# Fitting a nanobody to a DUF4625 protein

Target, a DUF4625 domain-containing protein from Bacteroidota: MKSINKPILFVLSFMFILSSCQENAEPNLPSPTIDNLEIGLNNDEIGVIGEDFHLNADILAGELIEQVQIQINPIDEESYDAYWAFELTWEEYKGVRNTNVHKHFDIPEDAVEGVYDFLIIVTDQNGTITEEKRSITIYKEENLPTAP

Starting nanobody, numbered sequentially rather than by an antibody scheme: QVQLVETGGGLVQPGGSLRLSCTASGFTFRYSYMNWVRQAPGKGLEWLSGIYSDGTTTYYADSVKGRFTISRDNAKNTLYLQMNSLQPDDTAVYFCAKGRSDPETEEERLSGLIWGQGTQVTVSS

Co-folded model of the target and the binder:
Amino acid sequence: MKSINKPILFVLSFMFILSSCQENAEPNLPSPTIDNLEIGLNNDEIGVIGEDFHLNADILAGELIEQVQIQINPIDEESYDAYWAFELTWEEYKGVRNTNVHKHFDIPEDAVEGVYDFLIIVTDQNGTITEEKRSITIYKEENLPTAP
Amino acid sequence: QVQLVETGGGLVQPGGSLRLSCTASGFTFRYSYMNWVRQAPGKGLEWLSGIYSDGTTTYYADSVKGRFTISRDNAKNTLYLQMNSLQPDDTAVYFCAKGRSDPETEEERLSGLIWGQGTQVTVSS
């Protein structure tokens, strides 16, 4: 005949020990780094509607890159003739640890002049995210300031 | 309005070299994606090469890769094409052209181009 008494005392001690062992510190996950960020030709932070825009950044993943995204978003304190925002996502870097992101694209013809937040966002496969925020000014060609 | 003026064409012997220049005005050249295209006698327009505003990212058609070099000088608003190892099949009118920087297809590379008057290149002995 098996005794009922042994499980209670032994289980209490064992559960207390197991609880202590199971409260291991969570690992710190390494985040991506973004270096040498250049937005606009010669890092001038200017986009001209319908013309070529230059982006360059060096990215080192924490583990491996999942995606690289850029966003151009309105700033709450700024005034615009219409709402406009823009994003591009690149998945071609998925599974890469270390890369140079060098991209060119036309500023869309439907862009609205003004000062915007420019974000570059790197998502790691470990779930971490790194963002860099800069400022970009978008002009129609006819309103582009003359060079100083 | 966009103006593109090509110079540097002429008569050259097979195996020879020429350097074409294109002076741009009427738009902000330093932010543009620029191209060279050509049209041989009785033929359609052929895209040859493109260069981004930064002056370092370049593309070439297979027919000219390794023989032609595109470059630009943003301070002078000038686009260049160095042409080496010229052959009779390179005989054409050569055009400097402004286009979009992110074409999705080869048809888009030729669509919507704004090009100049052209310069004649003749490769003949």

The site lay across target strands, nearby loops and a helix. It combined acidic residues (D44, E51, D52, D106, E141), hydrophobic residues (L41, V48, L144) and histidines (H102, H104). All structures and binding outcomes here were computed, not measured. Each variant was compared with the template, the best design up to that point.

## 1. Y31F

In the prediction, the Y31F variant looked like a worse binder than the template. In CDR1, Y31 had rested against target L41, V48, E51 and L144, hydrogen-bonded to D44 and paired its backbone with that of D52. The variant had no reliable pose. Phenylalanine lacks only the hydroxyl, suggesting that the bond to D44 mattered here.

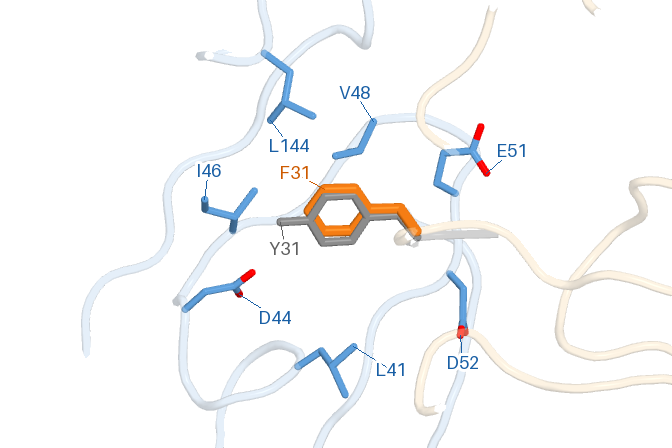
Y31F near target L41, D44, V48 and L144, with the old side chain gray, the new one orange and target residues blue. In every panel, a dashed line is a polar contact in that particular model; some don't hold up in repeat predictions, and the text doesn't count them.

## 2. R30Y+Y31T+Y52S+D54H

These edits were predicted to strongly disfavor complex formation. Binder R30 had touched target L41, binder Y52 had leaned on target H104, and binder D54 had hydrogen-bonded to target H102 and H104. No dependable pose emerged. Shrinking both tyrosines plausibly cost packing, but no edit was isolated.

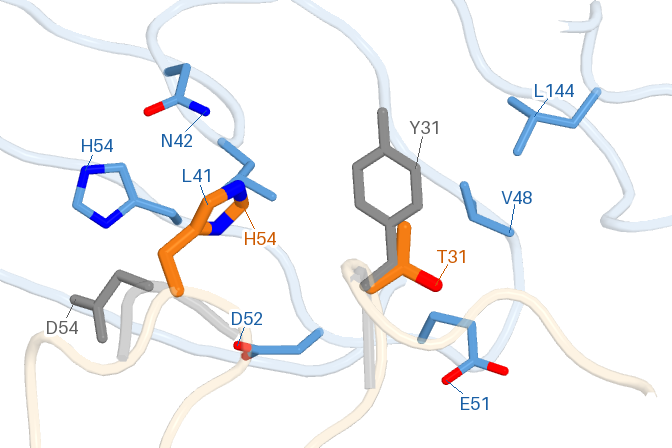
Y31T and D54H overlaid on the template's pose, near target L41, V48, D52 and H54.

## 3. Y33E

Y33E counted as a heavy loss for predicted binding. Y33, in CDR1, had only grazed target D52, and the variant could not be placed with confidence. So light a contact explained little, although the new carboxylate may have been repelled by target D52 and D106.

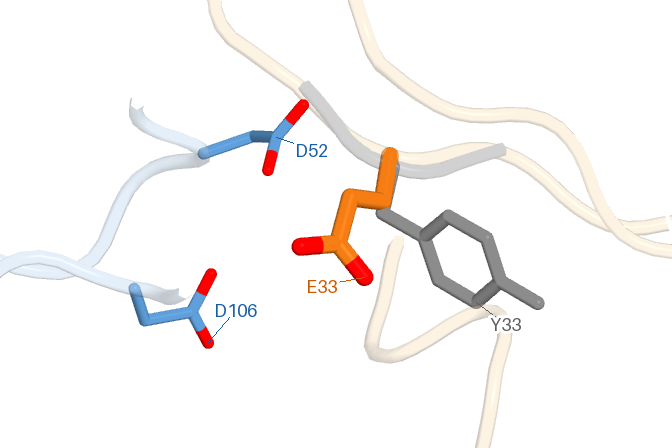
Y33E overlaid on the template's pose, near target D52 and D106.

## 4. S53H+R100K+S101Y

In silico, these edits lowered affinity sharply. S53 in CDR2 and S101 in CDR3 had both hydrogen-bonded to target D52. S101 had also bonded to target D106, which binder R100 merely brushed. Rings in place of serines may have disrupted this network, but the pose was too uncertain to tell.

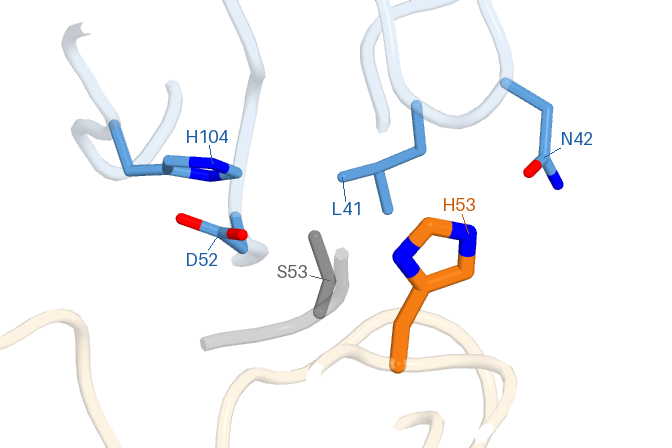
S53H near target L41, N42, D52 and H104.

## 5. T56I

The modelled T56I variant looked like neither a better nor a worse binder, so the template stayed. In CDR2, T56 had skimmed target H102, and isoleucine made no lasting contact, as might be expected at the edge of an interface.

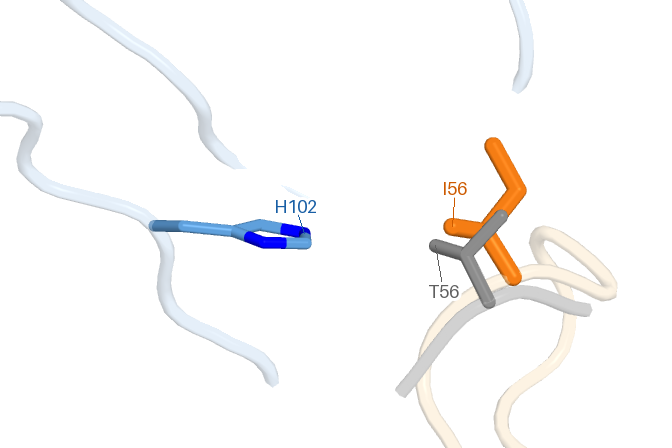
T56I near target H102.

## 6. Y52H

Y52H was predicted to favor complex formation and was carried forward. The CDR2 histidine preserved tyrosine's packing against target H104 while adding packing and a hydrogen bond with target D52. Its smaller ring probably placed a donor nitrogen within reach of the carboxylate.

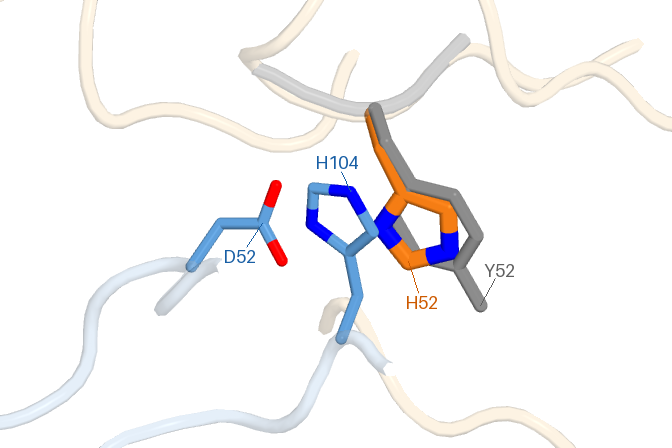
Y52H near target D52 and H104.

## 7. T28M+R30I+Y31H

This CDR1 combination was a major setback for predicted binding. Binder T28 had hydrogen-bonded to target E141 and touched L144, while binder R30 and Y31 had both met target L41. No trustworthy pose resulted. Histidine may have been too short to replace Y31's bond to target D44, though the other edits could also have contributed.

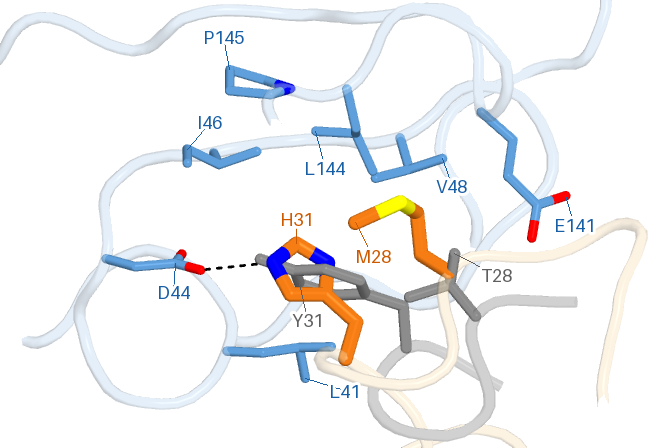
Y31H and T28M near target D44, V48, E141 and L144.

## 8. F27H+H52N+D54Q+T56H

Computed affinity fell steeply with these edits. Binder F27 and T56 had been marginal contacts, whereas H52 had bonded to target D52, and binder D54 to target H102 and H104. The variant lacked a convincing pose, perhaps because neutral amides replaced the ring and carboxylate poorly.

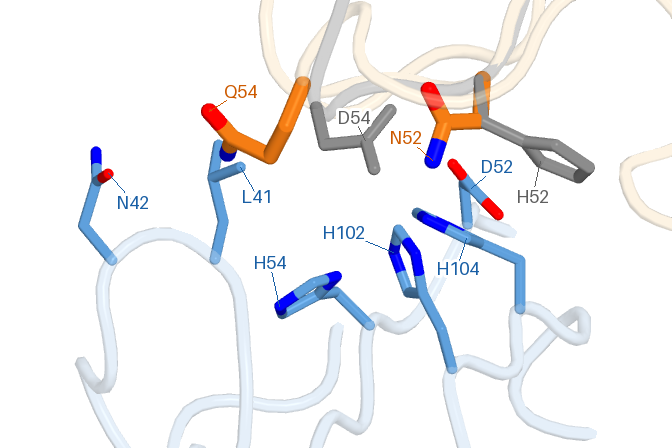
D54Q and H52N overlaid on the template's pose, near target D52, H102 and H104.

## 9. F27L+Y31D+D54G

This variant looked like a far worse binder in the model. Binder F27 had scarcely reached target E141, but Y31D replaced a well-packed ring with an acid near target D44, and D54G removed the side chain that engaged target H102 and H104. Either might explain why no reliable pose remained.

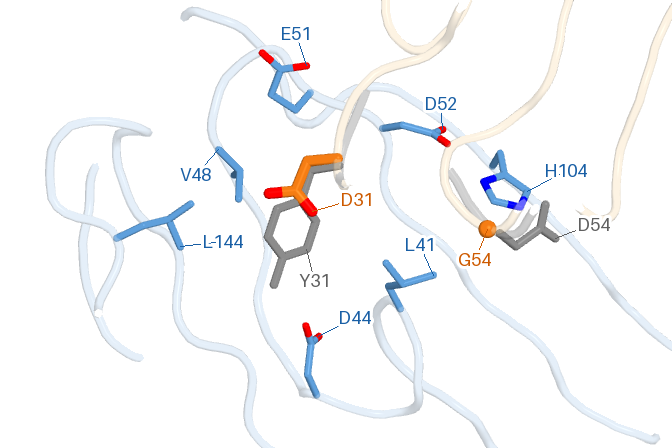
Y31D and D54G overlaid on the template's pose, near target D44, V48, H104 and L144.

## 10. T28A+S32T+S53Q

Together, these edits were predicted to favor complex formation, and all entered the template. Binder Q53 reached target L41 and H54 while still hydrogen-bonding to D52. Binder A28 kept its backbone bond to target E141 but lost the side-chain bond and the L144 contact. Binder T32, like serine, hardly met target E51 and D52.

Elsewhere, binder Y31 gained packing with target I46 and binder T57 with target H104, while binder S101 lost bonds to target D52 and the D106 backbone. Glutamine's reach plausibly helped, though it was not tested alone.

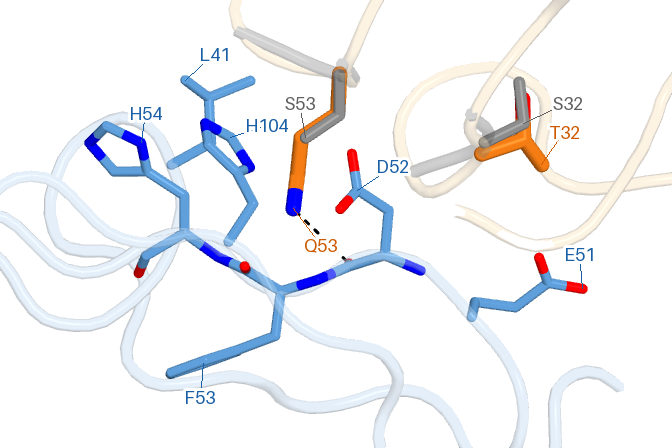
S53Q and S32T near target L41, E51, D52 and H54.

## 11. Y31K+H52Q+K98Y

This set was a large loss for predicted binding. It removed binder Y31's ring from target I46, V48 and L144, binder H52's ring from target D52 and H104, and the salt bridge between CDR3's K98 and target E51. Without a dependable pose or single edits, the costs could not be separated.

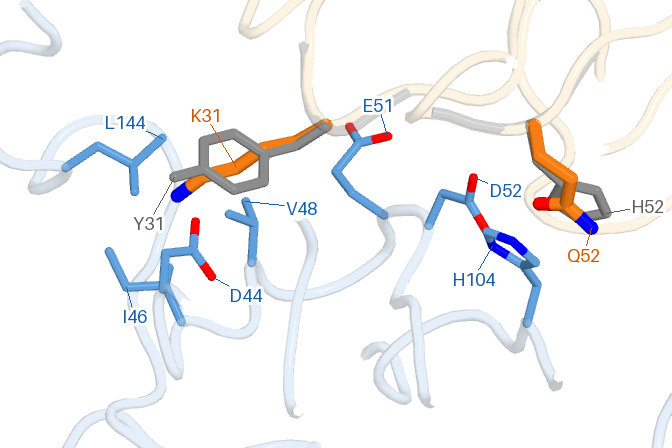
Y31K and H52Q overlaid on the template's pose, near target I46, V48, D52 and H104.

## 12. F27H+A28L+S101Y+D102Y

In silico, these edits raised affinity, and the variant became the template. Binder H27 settled against target T146, whereas phenylalanine had brushed E141. Binder L28 gave up alanine's backbone bond to target E141 but packed against V48, E51 and E141.

Neither new CDR3 tyrosine held a steady contact. S101's bonds to target D106 disappeared, but so did the like-charge pairing between that aspartate and binder D102. Binder Q53 shifted a hydrogen bond from the backbone of target D52 to that of H54. Binder Y33 and K98 gained packing with target D52 and E51, respectively, and binder T57 left target H104. Broader packing and reduced repulsion may both have contributed.

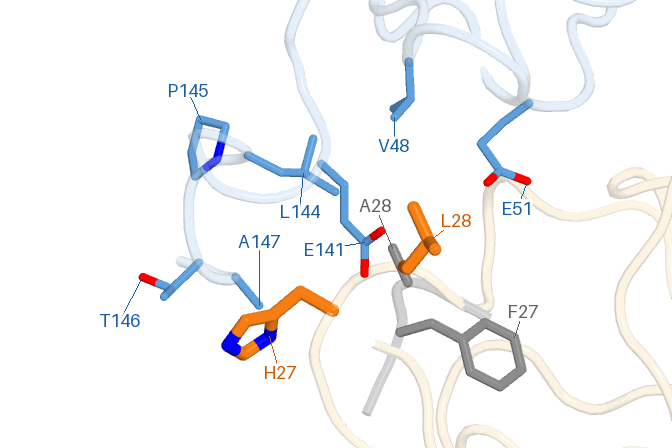
A28L and F27H near target V48, E51, E141 and T146.

## 13. H27G+H52N+K98N

The modelled variant looked like a much poorer binder than the template. It removed binder H27's ring from target T146, binder H52's ring from target D52 and H104, and the positive charge paired with target E51. No credible pose emerged, possibly reflecting the combined losses.

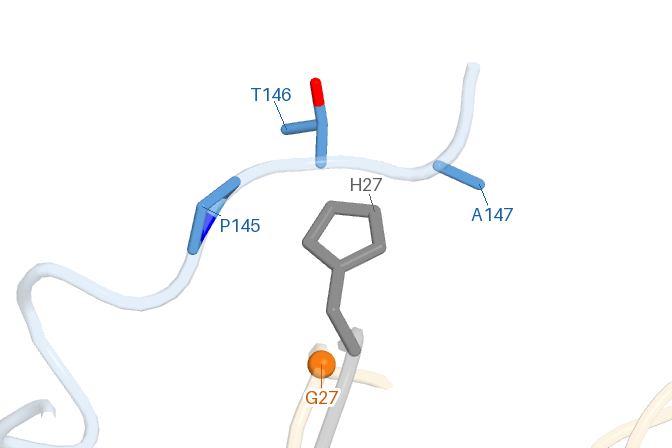
H27G overlaid on the template's pose, near target P145, T146 and A147.

## 14. H27F+Q53S+T56I

Complex formation was predicted to be much less favorable with these edits. Binder position 27 lost target T146, binder S53 held target D52 but fell short of L41 and H54, and binder I56 found no stable partner. Binder R30 also lost a salt bridge that it made with target D44 in the template. New hydrogen bonds from binder L28 and T32 to target E141 and E51 apparently did not compensate. Since T56I had been neutral earlier, the two reversions were the likelier cause.

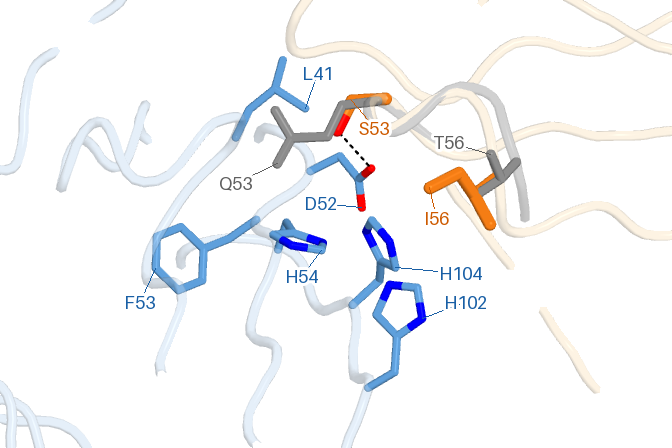
Q53S and T56I near target L41, D52, H54 and H102.

## 15. L28V+R30G+Y31K+D54G

These edits amounted to a severe loss for predicted binding. The glycines removed the side chains that bridged to target D44 and bonded to target H102 and H104, while valine and lysine replaced residues packed against target V48. The pose was unreliable, and no single edit could be blamed.

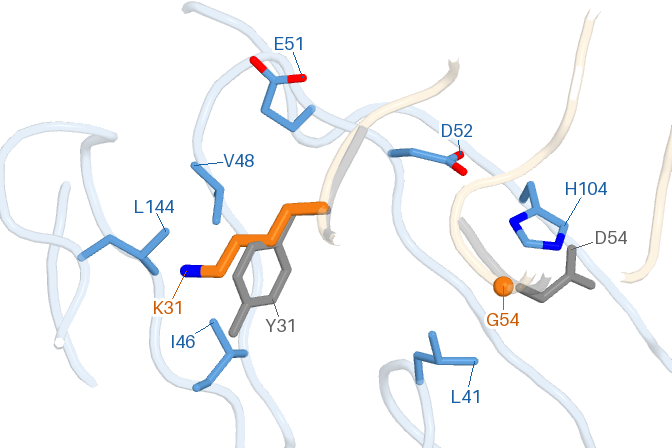
Y31K and D54G overlaid on the template's pose, near target I46, V48, H104 and L144.

## What the target asked of a binder

The best design was variant 12, carrying F27H+T28L+S32T+Y52H+S53Q+S101Y+D102Y. It had a confidently modelled interface and was predicted to bind far better than the starting nanobody.

Its sequence: QVQLVETGGGLVQPGGSLRLSCTASGHLFRYTYMNWVRQAPGKGLEWLSGIHQDGTTTYYADSVKGRFTISRDNAKNTLYLQMNSLQPDDTAVYFCAKGRYYPETEEERLSGLIWGQGTQVTVSS

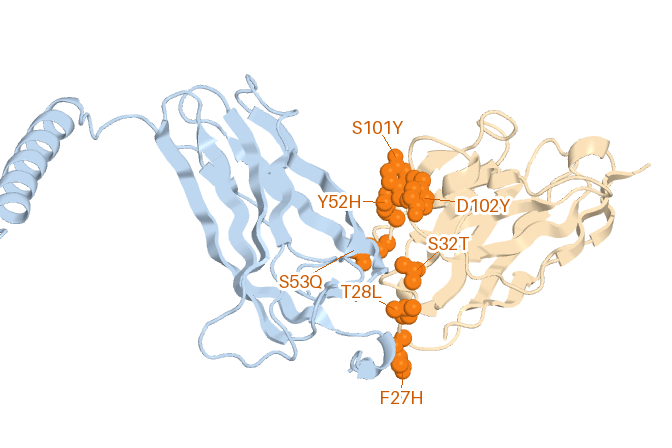
The final complex, with the target pale blue, the binder pale orange and side chains that differ from the start as orange spheres.

In CDR1, the predictions favored tyrosine at 31, covering target I46, V48 and L144 and pairing with the backbone of D52. Every variant replacing it fared worse, although its early bond to target D44 was absent from the best design. Histidine at binder position 27 and leucine at 28 extended the packing, but their benefit was seen only in combination.

In CDR2, they favored polar side chains that also pack: histidine at 52 against target D52 and H104, glutamine at 53 reaching target L41 and H54, and aspartate at 54 facing target H102 and H104. Only the histidine's benefit was isolated. Positive side chains completed the interface, with binder R30 meeting target D44, binder K98 meeting target E51, and binder R100 meeting target D106 and E109.

The predictions argued against an acid at binder position 33 and against combinations that removed D54 or K98 or shortened Q53. Overall, they favored covering the target's hydrophobic patch and meeting its carboxylates with hydrogen-bond donors or positive charges.